Interviewer: What is the target?

Designer: It is the ribonuclease VapC from Comamonadaceae. The site spans several helices and neighboring loops, mixing nonpolar and charged side chains.

Interviewer: The target sequence is: MSVKYLLDTNTLIYAQKRQGQCLPRIAQHPSEGLVWSVVSLQELAFGMGKSAYPERMKAYLEALKHLYALLNFDGACAERAGQLRAQLALQGTPIGPYDLQIAATALVHGLTLVSRNTREFARVPGLLFEDWYE

The starting minibinder, 66 residues long, is: MSVREKAEGVGEAIYFLAEIIYHILRRMARSDDEDFIRRQGEALRNYAKLLRRLLRRYRRLREELR

The two are predicted to dock like this:
């Protein structure tokens, strides 16, 4: 039984650019153990739409779709995100909306979130996370 | 997407995967731990299976461009 990891948007960018240890760390796991989210796809598509040279990102997104399962942000994710948002608001420790959606996705699917933004994600109760940049 | 764009995407996946395989092989070459080498070999097998599928798809797409 292999532990499954949800790669956040910046981890995917770091892997593309061969920055830090993200690509070597990805290489430690079978492709079936790694997933990404439509939330990240949306963020990357936005960045591609603002780019003067979108061709490299376009090819990269197609590659990711072949390599790793792409998780939807479905009703279960939405309900968990709403619950988490309320909990964090009551604690006085809100996080960004895209980070919230990615965290909720990881919680729903029992995944370890891979992100360099560890300070924000440390606020999320029950979330397992790792930083693969270092 | 056009056939050309699909071929470019599959080619990028092959290149990305080849780099992952390089890192696996490099770690295996630097280790004397037989259990570690065996586990990396298992990971390598998983990526090699995907590589074979992508190479077949890439060849088909390239033939469509001729």
């Amino acid at each position: 039984m292999s532990v499954k990891y949800l790669l956040d948007t910046n981890t995917l960018i770091y892997a593309q650019k061969r920055q830090g240890q993200c690509l070597p760390r990805i290489a430690q796991h079978p492709s079936e153990g790694l997933v990404w989210s439509v939330v990240s796809l949306q963020e990357l598509a936005f960045g591609m739409g603002k780019s003067a040279y979108p061709e490299r990102m376009k090819a990269y997104l197609e590659a990711l779709k072949h390599l790793y399962a792409l998780l939807n942000f479905d009703g279960a994710c939405a309900e968990r995100a709403g619950q988490l948002r309320a909990q964090l608001a009551l604690q006085g420790t809100p996080i960004g909306p895209y980070d919230l959606q990615i965290a909720a996705t990881a919680l729903v699917h029992g995944l370890t979130l891979v992100s360099r933004n560890t300070r924000e994600f440390a606020r999320v109760p029950g979330l397992l996370f790792e930083d693969w940049y270092e | 997407m056009s056939v050309r764009e699909k071929a470019e995407g599959v080619g990028e996946a092959i290149y990305f995967l080849a780099e992952i395989i390089y890192h696996i092989l490099r770690r295996m070459a630097r280790s004397d731990d037989e259990d570690f080498i065996r586990r990396q070999g298992e990971a390598l097998r998983n990526y090699a299976k995907l590589l074979r599928r992508l190479l077949r798809r890439y060849r088909r797409l390239r033939e469509e461009l001729r």

How are changes judged?

Designer: Each variant carries swaps in the binder and is compared with the parent sequence, the best design so far. All structures and effects on binding are computed, with no experimental test.

Interviewer: What does E19I/I24V do?

Designer: Predicted affinity is about the same, so the parent stays. On the binder's first helix, Ile19 keeps Glu19's contact with target Leu23 but loses its salt bridge to target Arg18. The smaller Val24 gives up a marginal contact with target Ala27. The salt bridge seems dispensable in this setting.

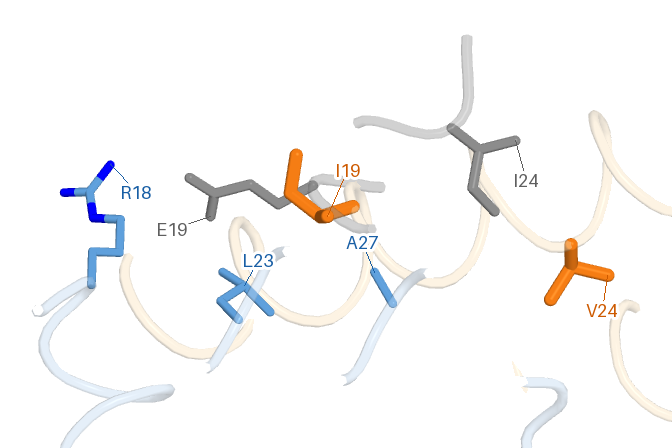
E19I/I24V is shown with old side chains gray, new ones orange, and target Arg18, Leu23 and Ala27 blue. In every panel, a dashed line is a polar contact in that particular model; the description keeps to bonds found in a majority of the models.

Interviewer: And N46W/Y47L, on the second helix?

Designer: Computed binding is essentially unchanged, and neither swap is kept. Binder position 46 trades target Pro30 for His66. Leu47 cannot make tyrosine's hydrogen bond to the target's His29 backbone, but rests against target Leu67. New packing may offset what is lost.

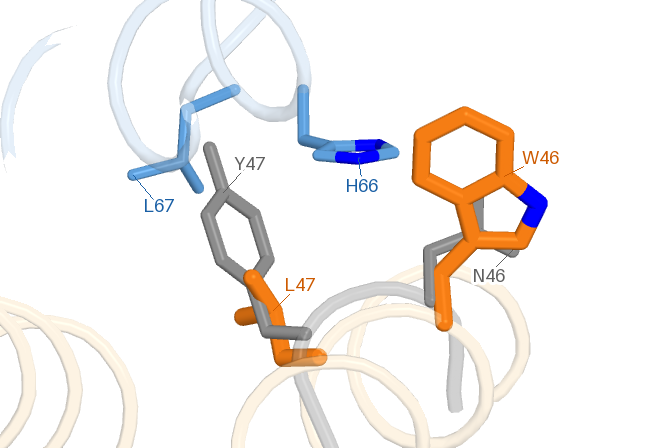
N46W/Y47L appears beside target His66 and Leu67.

Interviewer: How about L17F/E19S/Y47F?

Designer: It is a poorer predicted binder. It enlarges a side chain near target Leu67 and removes the groups that bond to target Arg18 and His29. The binder cannot be placed reliably, so the cause is unclear.

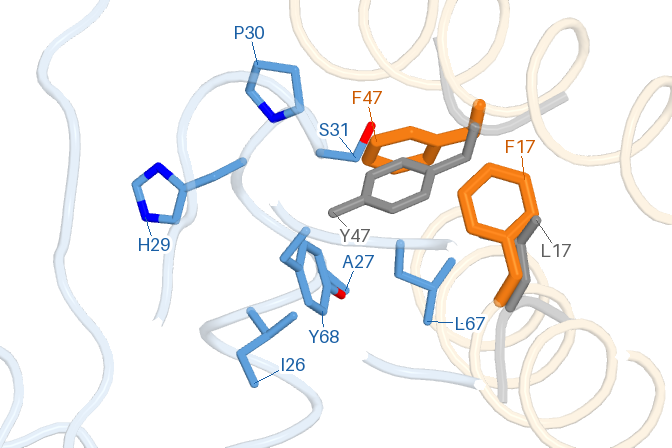
L17F and Y47F are overlaid on the parent's pose near target His29, Pro30 and Leu67.

Interviewer: What happens with E8P/Y15W/I20F?

Designer: Predicted affinity decreases. Proline may disturb the binder's first helix, and the larger rings may fit badly near target Arg18 and Ala27, but there is no dependable structure to confirm either idea.

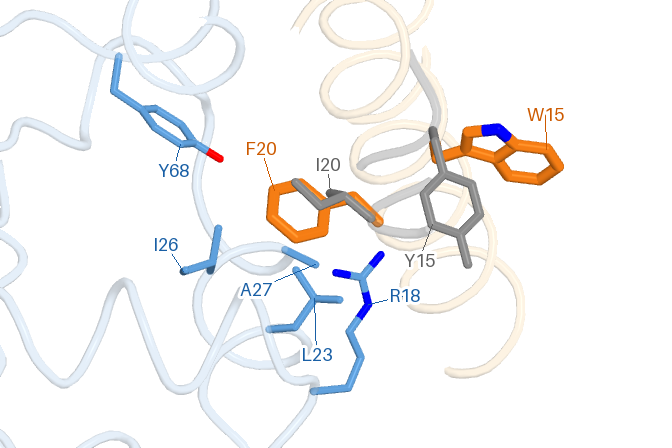
Y15W and I20F are overlaid on the parent's pose near target Arg18, Leu23 and Ala27.

Interviewer: And E5W/I20L?

Designer: Computed binding holds level, and the parent stays. Binder position 5 exchanges a salt bridge with target Lys58 for contact with target Tyr53, while Leu20 reaches target Leu23 as well as Ala27. The binder shifts and its Phe16 leaves target Leu67 and Tyr68, so gains and losses may cancel.

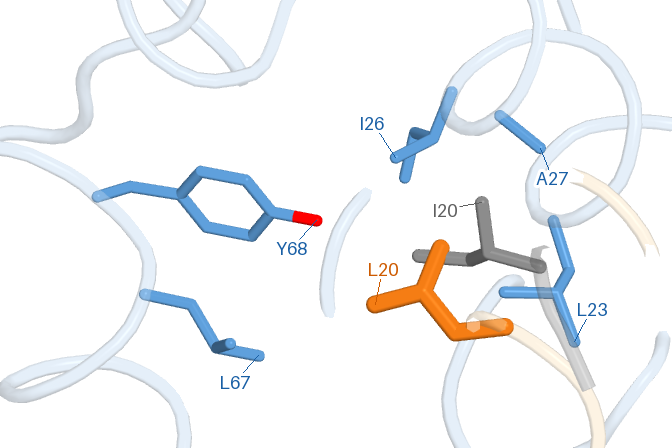
I20L is shown with target Leu23, Ile26 and Ala27.

Interviewer: What about E12Q/L17M/N46S?

Designer: That variant is inferior by the score. In the parent, Glu12 lies against target Ala59 and Ala63, and Asn46 against target Pro30. The swaps look mild, and the variant's placement is too uncertain to explain the decline.

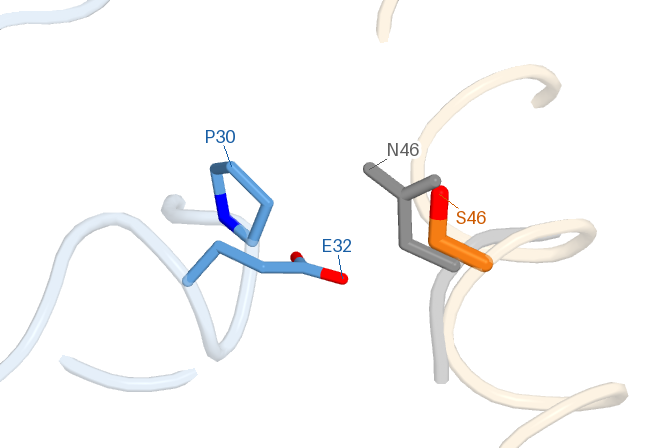
N46S is overlaid on the parent's pose near target Pro30 and Glu32.

Interviewer: How does V10I/L54I fare?

Designer: It roughly ties by the score and is not adopted. Binder Ile10 meets target His66 more fully than valine does, and Ile54 keeps leucine's contact there. Extra packing around this histidine appears to add little.

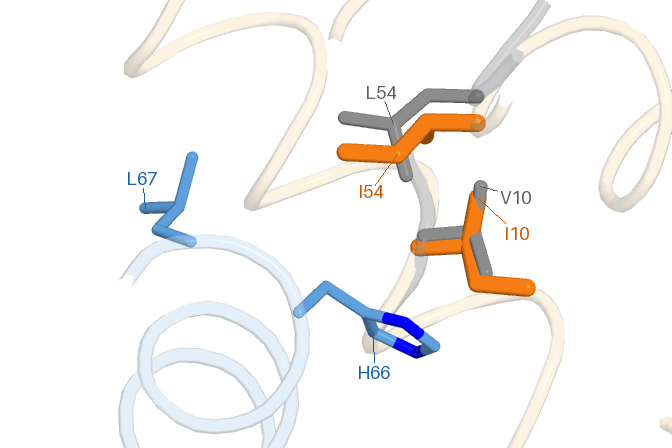
V10I/L54I is drawn beside target His66 and Leu67.

Interviewer: What does E8D/R27V do?

Designer: Predicted affinity increases greatly, and this becomes the parent sequence. Both first-helix side chains get shorter. Asp8 has no lasting target contact, and Val27 only grazes target Ala27 and Gln28, losing arginine's hydrogen bond to the Ala27 backbone.

The binder settles differently, however. Its Gln40 now bonds to that backbone, its Tyr15 gains a backbone hydrogen bond with target Arg18, and its His23 meets target Leu23. This repositioning may explain the gain, though neither swap can be credited alone.

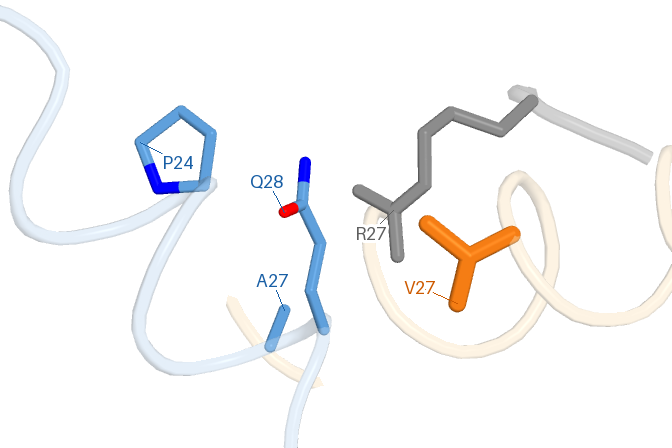
R27V is shown with target Pro24, Ala27 and Gln28.

Interviewer: From that parent, what about E19Q/I24M/A43E?

Designer: Computed binding goes down. Binder Met24 still touches target Ala27, and Glu43 adds a hydrogen bond to target Ser31. But neutral Gln19 cannot form the salt bridge to target Arg18, and binder Tyr15 loses its bond there too. Those losses may outweigh the addition.

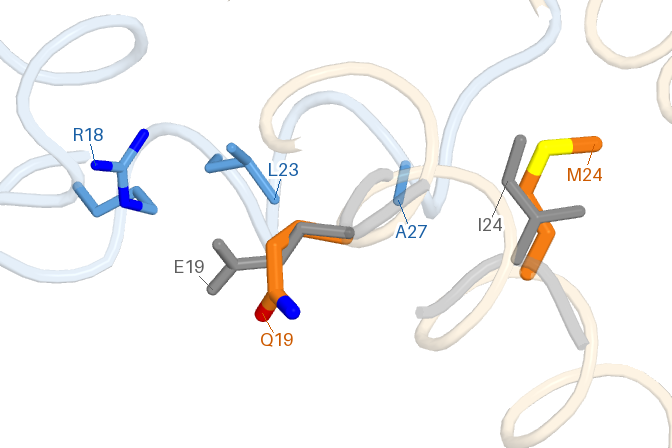
E19Q and I24M appear with target Arg18, Leu23 and Ala27.

Interviewer: And E19L/Y47Q?

Designer: It is a far poorer predicted binder. The parent's Tyr47 sits against target Ser31, Leu67 and Tyr68, hydrogen bonding to the last. Gln47 offers only a bond to the target's His29 backbone. Leu19 also drops the salt bridge, and the binder moves, plausibly loosened on both helices.

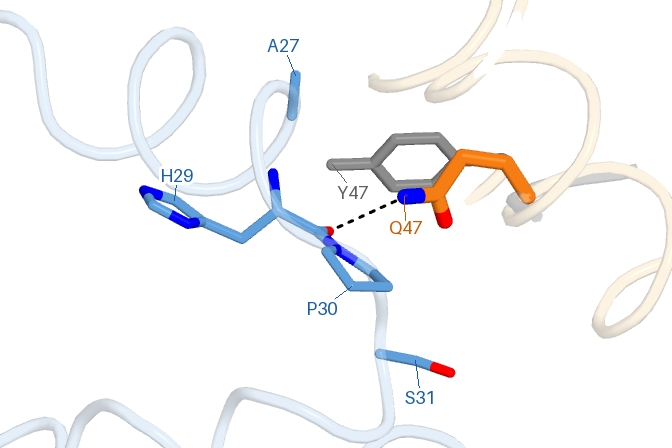
Y47Q is shown near target His29, Pro30 and Ser31.

Interviewer: What comes of F36Y/Q40E/A43G?

Designer: Predicted affinity decreases sharply. These second-helix positions face the target stretch from Ala27 to Ser31. Glutamate cannot donate a hydrogen bond to a backbone carbonyl as glutamine can, and glycine may weaken the helix. Both explanations are tentative without a reliable pose.

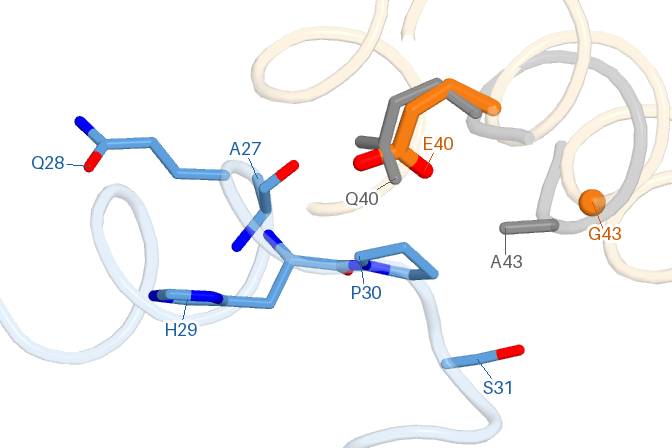
Q40E and A43G are overlaid on the parent's pose along target Ala27 through Ser31.

Interviewer: How about V10A/F36L/Y47I?

Designer: By the score, it is far inferior. Binder Val10 and Phe36 only brush the target, so losing the Tyr47 ring and hydroxyl is a natural suspect. The swaps come together, though, and the resulting arrangement is uncertain.

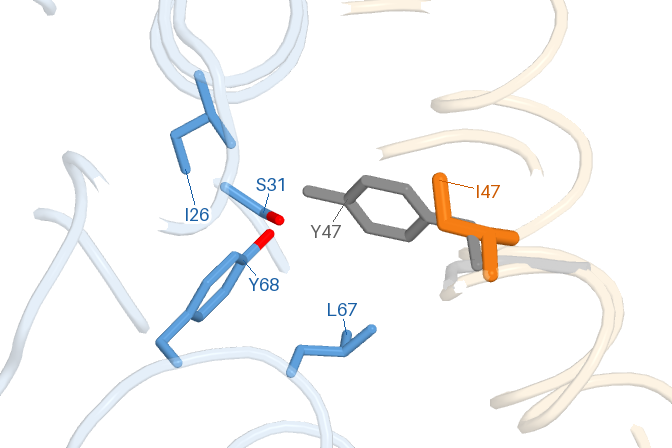
Y47I is overlaid on the parent's pose near target Ser31, Leu67 and Tyr68.

Interviewer: And G9D/F16Y?

Designer: Computed binding goes down steeply. The parent's Phe16 nestles among target Ala15, Gln16, Arg18, Leu23 and Tyr60, where an added hydroxyl may be hard to accommodate. Binder Asp9 could also be repelled by target Glu55. No trustworthy pose separates these possibilities.

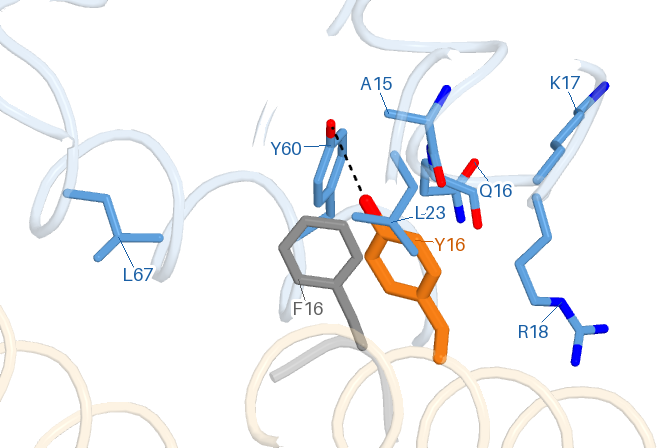
F16Y is drawn among target Ala15, Arg18, Leu23 and Tyr60.

Interviewer: What happens with E5R/I24L/Y47S?

Designer: The result is a much poorer predicted binder. Arg5 gains a hydrogen bond to target Tyr53, but Leu24 loses hold of target Ala27. Little Ser47 replaces tyrosine's broad packing with a backbone hydrogen bond to target His66. The binder shifts, and its new contacts apparently fail to compensate.

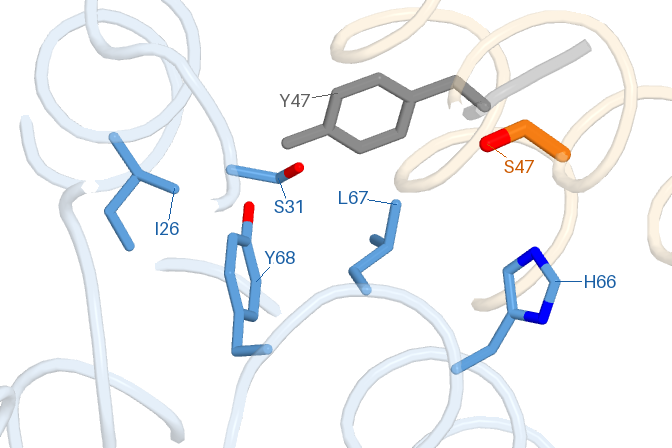
Y47S appears with target Ser31, His66, Leu67 and Tyr68.

Interviewer: What about I24L/R39L/Q40R?

Designer: There is a large decrease in predicted affinity. Binder Leu24 only skims target Ala27, Leu39 loses arginine's contact with target Pro30, and Arg40 leans on target Gln28 instead of bonding to the Ala27 backbone. All three loosen contacts along one stretch, which may be why the binder moves.

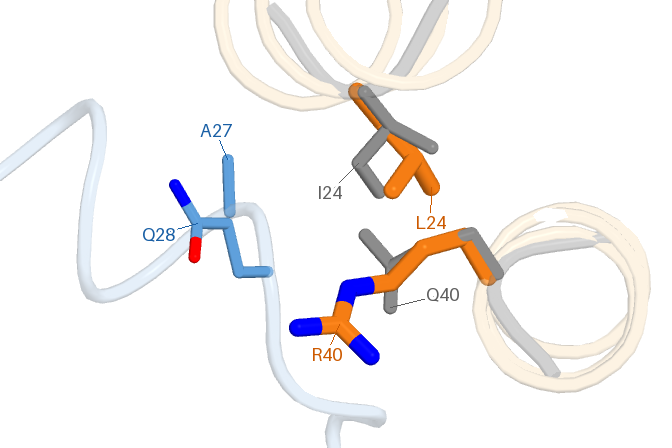
I24L and Q40R are shown beside target Ala27 and Gln28.

Interviewer: And F16W/E34R?

Designer: This one is far inferior by the score. Binder Glu34 has no stable target contact, so suspicion falls on Trp16 being too bulky for phenylalanine's pocket. The charge reversal could also matter, and the variant's position is unresolved.

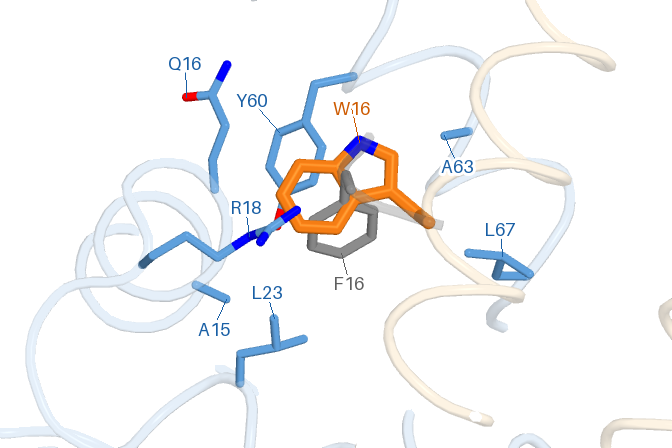
F16W is drawn among target Ala15, Leu23, Tyr60 and Leu67.

Interviewer: How does H23Y/I24V/A43S fare?

Designer: Computed binding goes up greatly, and all three swaps enter the parent sequence. Binder Tyr23 keeps histidine's contacts with target Leu23 and Pro24 and extends to target Ala27, which Val24 still touches. Ser43 adds a hydroxyl that bonds to the target's Ser31 backbone. Broader nonpolar coverage and the new bond plausibly both help, but neither is isolated.

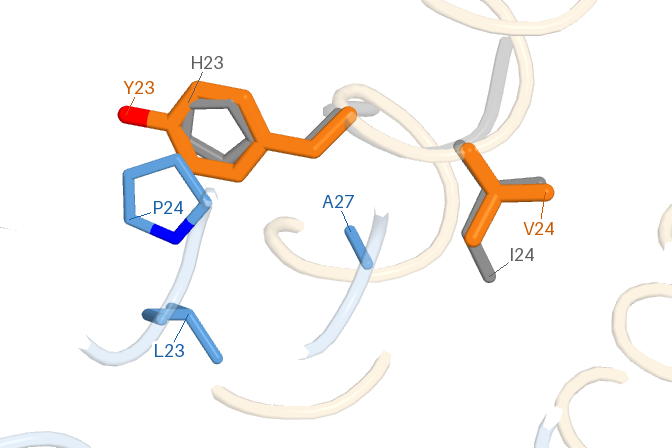
H23Y and I24V appear with target Leu23, Pro24 and Ala27.

Interviewer: What does K6R/L17A/Q40E do?

Designer: Predicted affinity decreases. Binder Arg6 preserves the contact with target Glu55, but Ala17 no longer reaches target Leu67, and Glu40 loses the hydrogen bond to the target's Ala27 backbone. Either loss could be responsible.

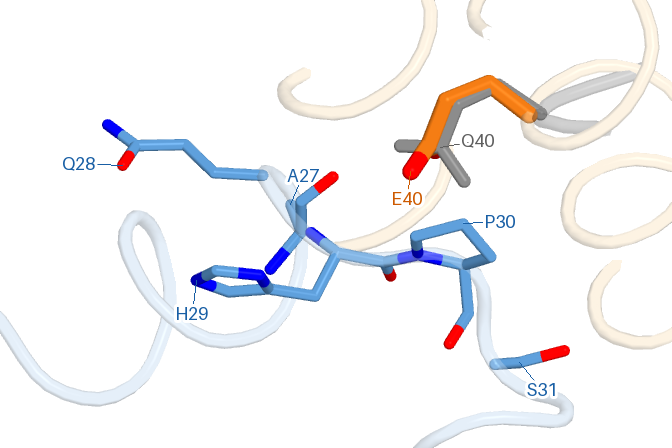
Q40E is shown along target Ala27 through Ser31.

Interviewer: And F16L/V24R?

Designer: It is a poorer predicted binder. Arg24 adds hydrogen bonds to target Ser31 and the backbone of target Ile26 and His29. However, Leu16 loses phenylalanine's contact with target Ala15, and neighboring binder Tyr15 and Leu17 lose contacts too. The looser fit there may cost more than the bonds return.

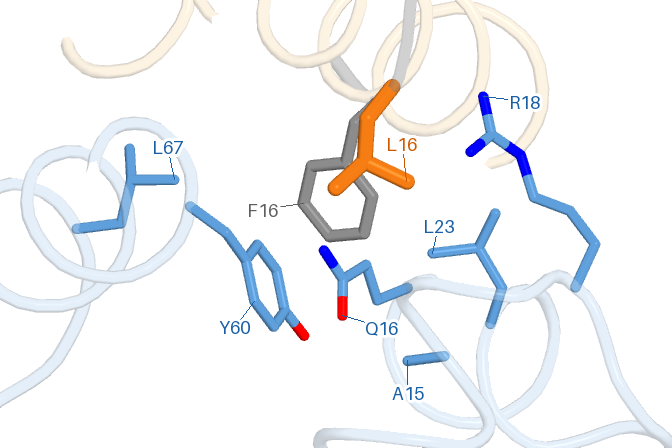
F16L is drawn among target Ala15, Arg18, Leu23 and Tyr60.

Interviewer: Which design is best overall?

Designer: The one carrying E8D/H23Y/I24V/R27V/A43S. It is a far better predicted binder than the start, with a confidently modeled interface. Its sequence is: MSVREKADGVGEAIYFLAEIIYYVLRVMARSDDEDFIRRQGESLRNYAKLLRRLLRRYRRLREELR

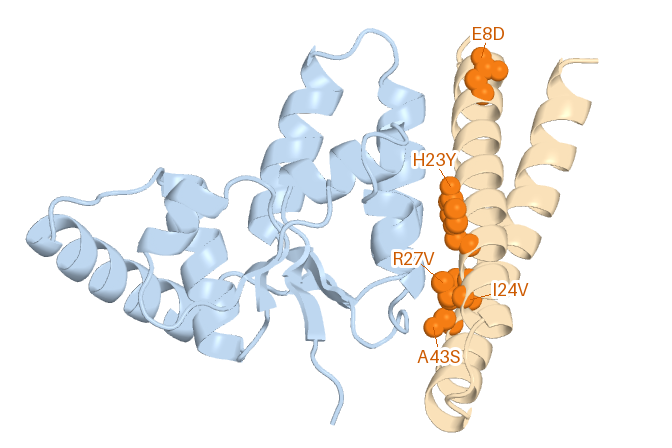
The whole complex shows the target in pale blue and the binder in pale orange, with side chains changed from the start as orange spheres.

Interviewer: What does this target want from a binder?

Designer: On the binder's first helix, the predictions favor a closely fitted nonpolar face. Phe16 sits among target Ala15, Leu23 and Tyr60, Leu17 meets target Leu67, and Ile20, Tyr23 and Val24 cover the patch around target Leu23 and Ala27. A compact Val27 accompanies the preferred pose. Binder Glu12 and Glu19 pair with target Arg56 and Arg18, although the latter bridge seems dispensable in the starting design.

On the second helix, they favor hydrogen bonds from Gln40 and Ser43 to the target backbone at Ala27 and Ser31. Binder Tyr47 supplies a ring against target Leu67 and a hydrogen bond to target Tyr68.

They disfavor replacing binder Phe16 or Leu17, putting either charge at position 40, or removing Tyr47 once it engages target Tyr68. These are inferences from combined swaps, but new polar contacts repeatedly fail to raise predicted affinity when existing contacts are lost.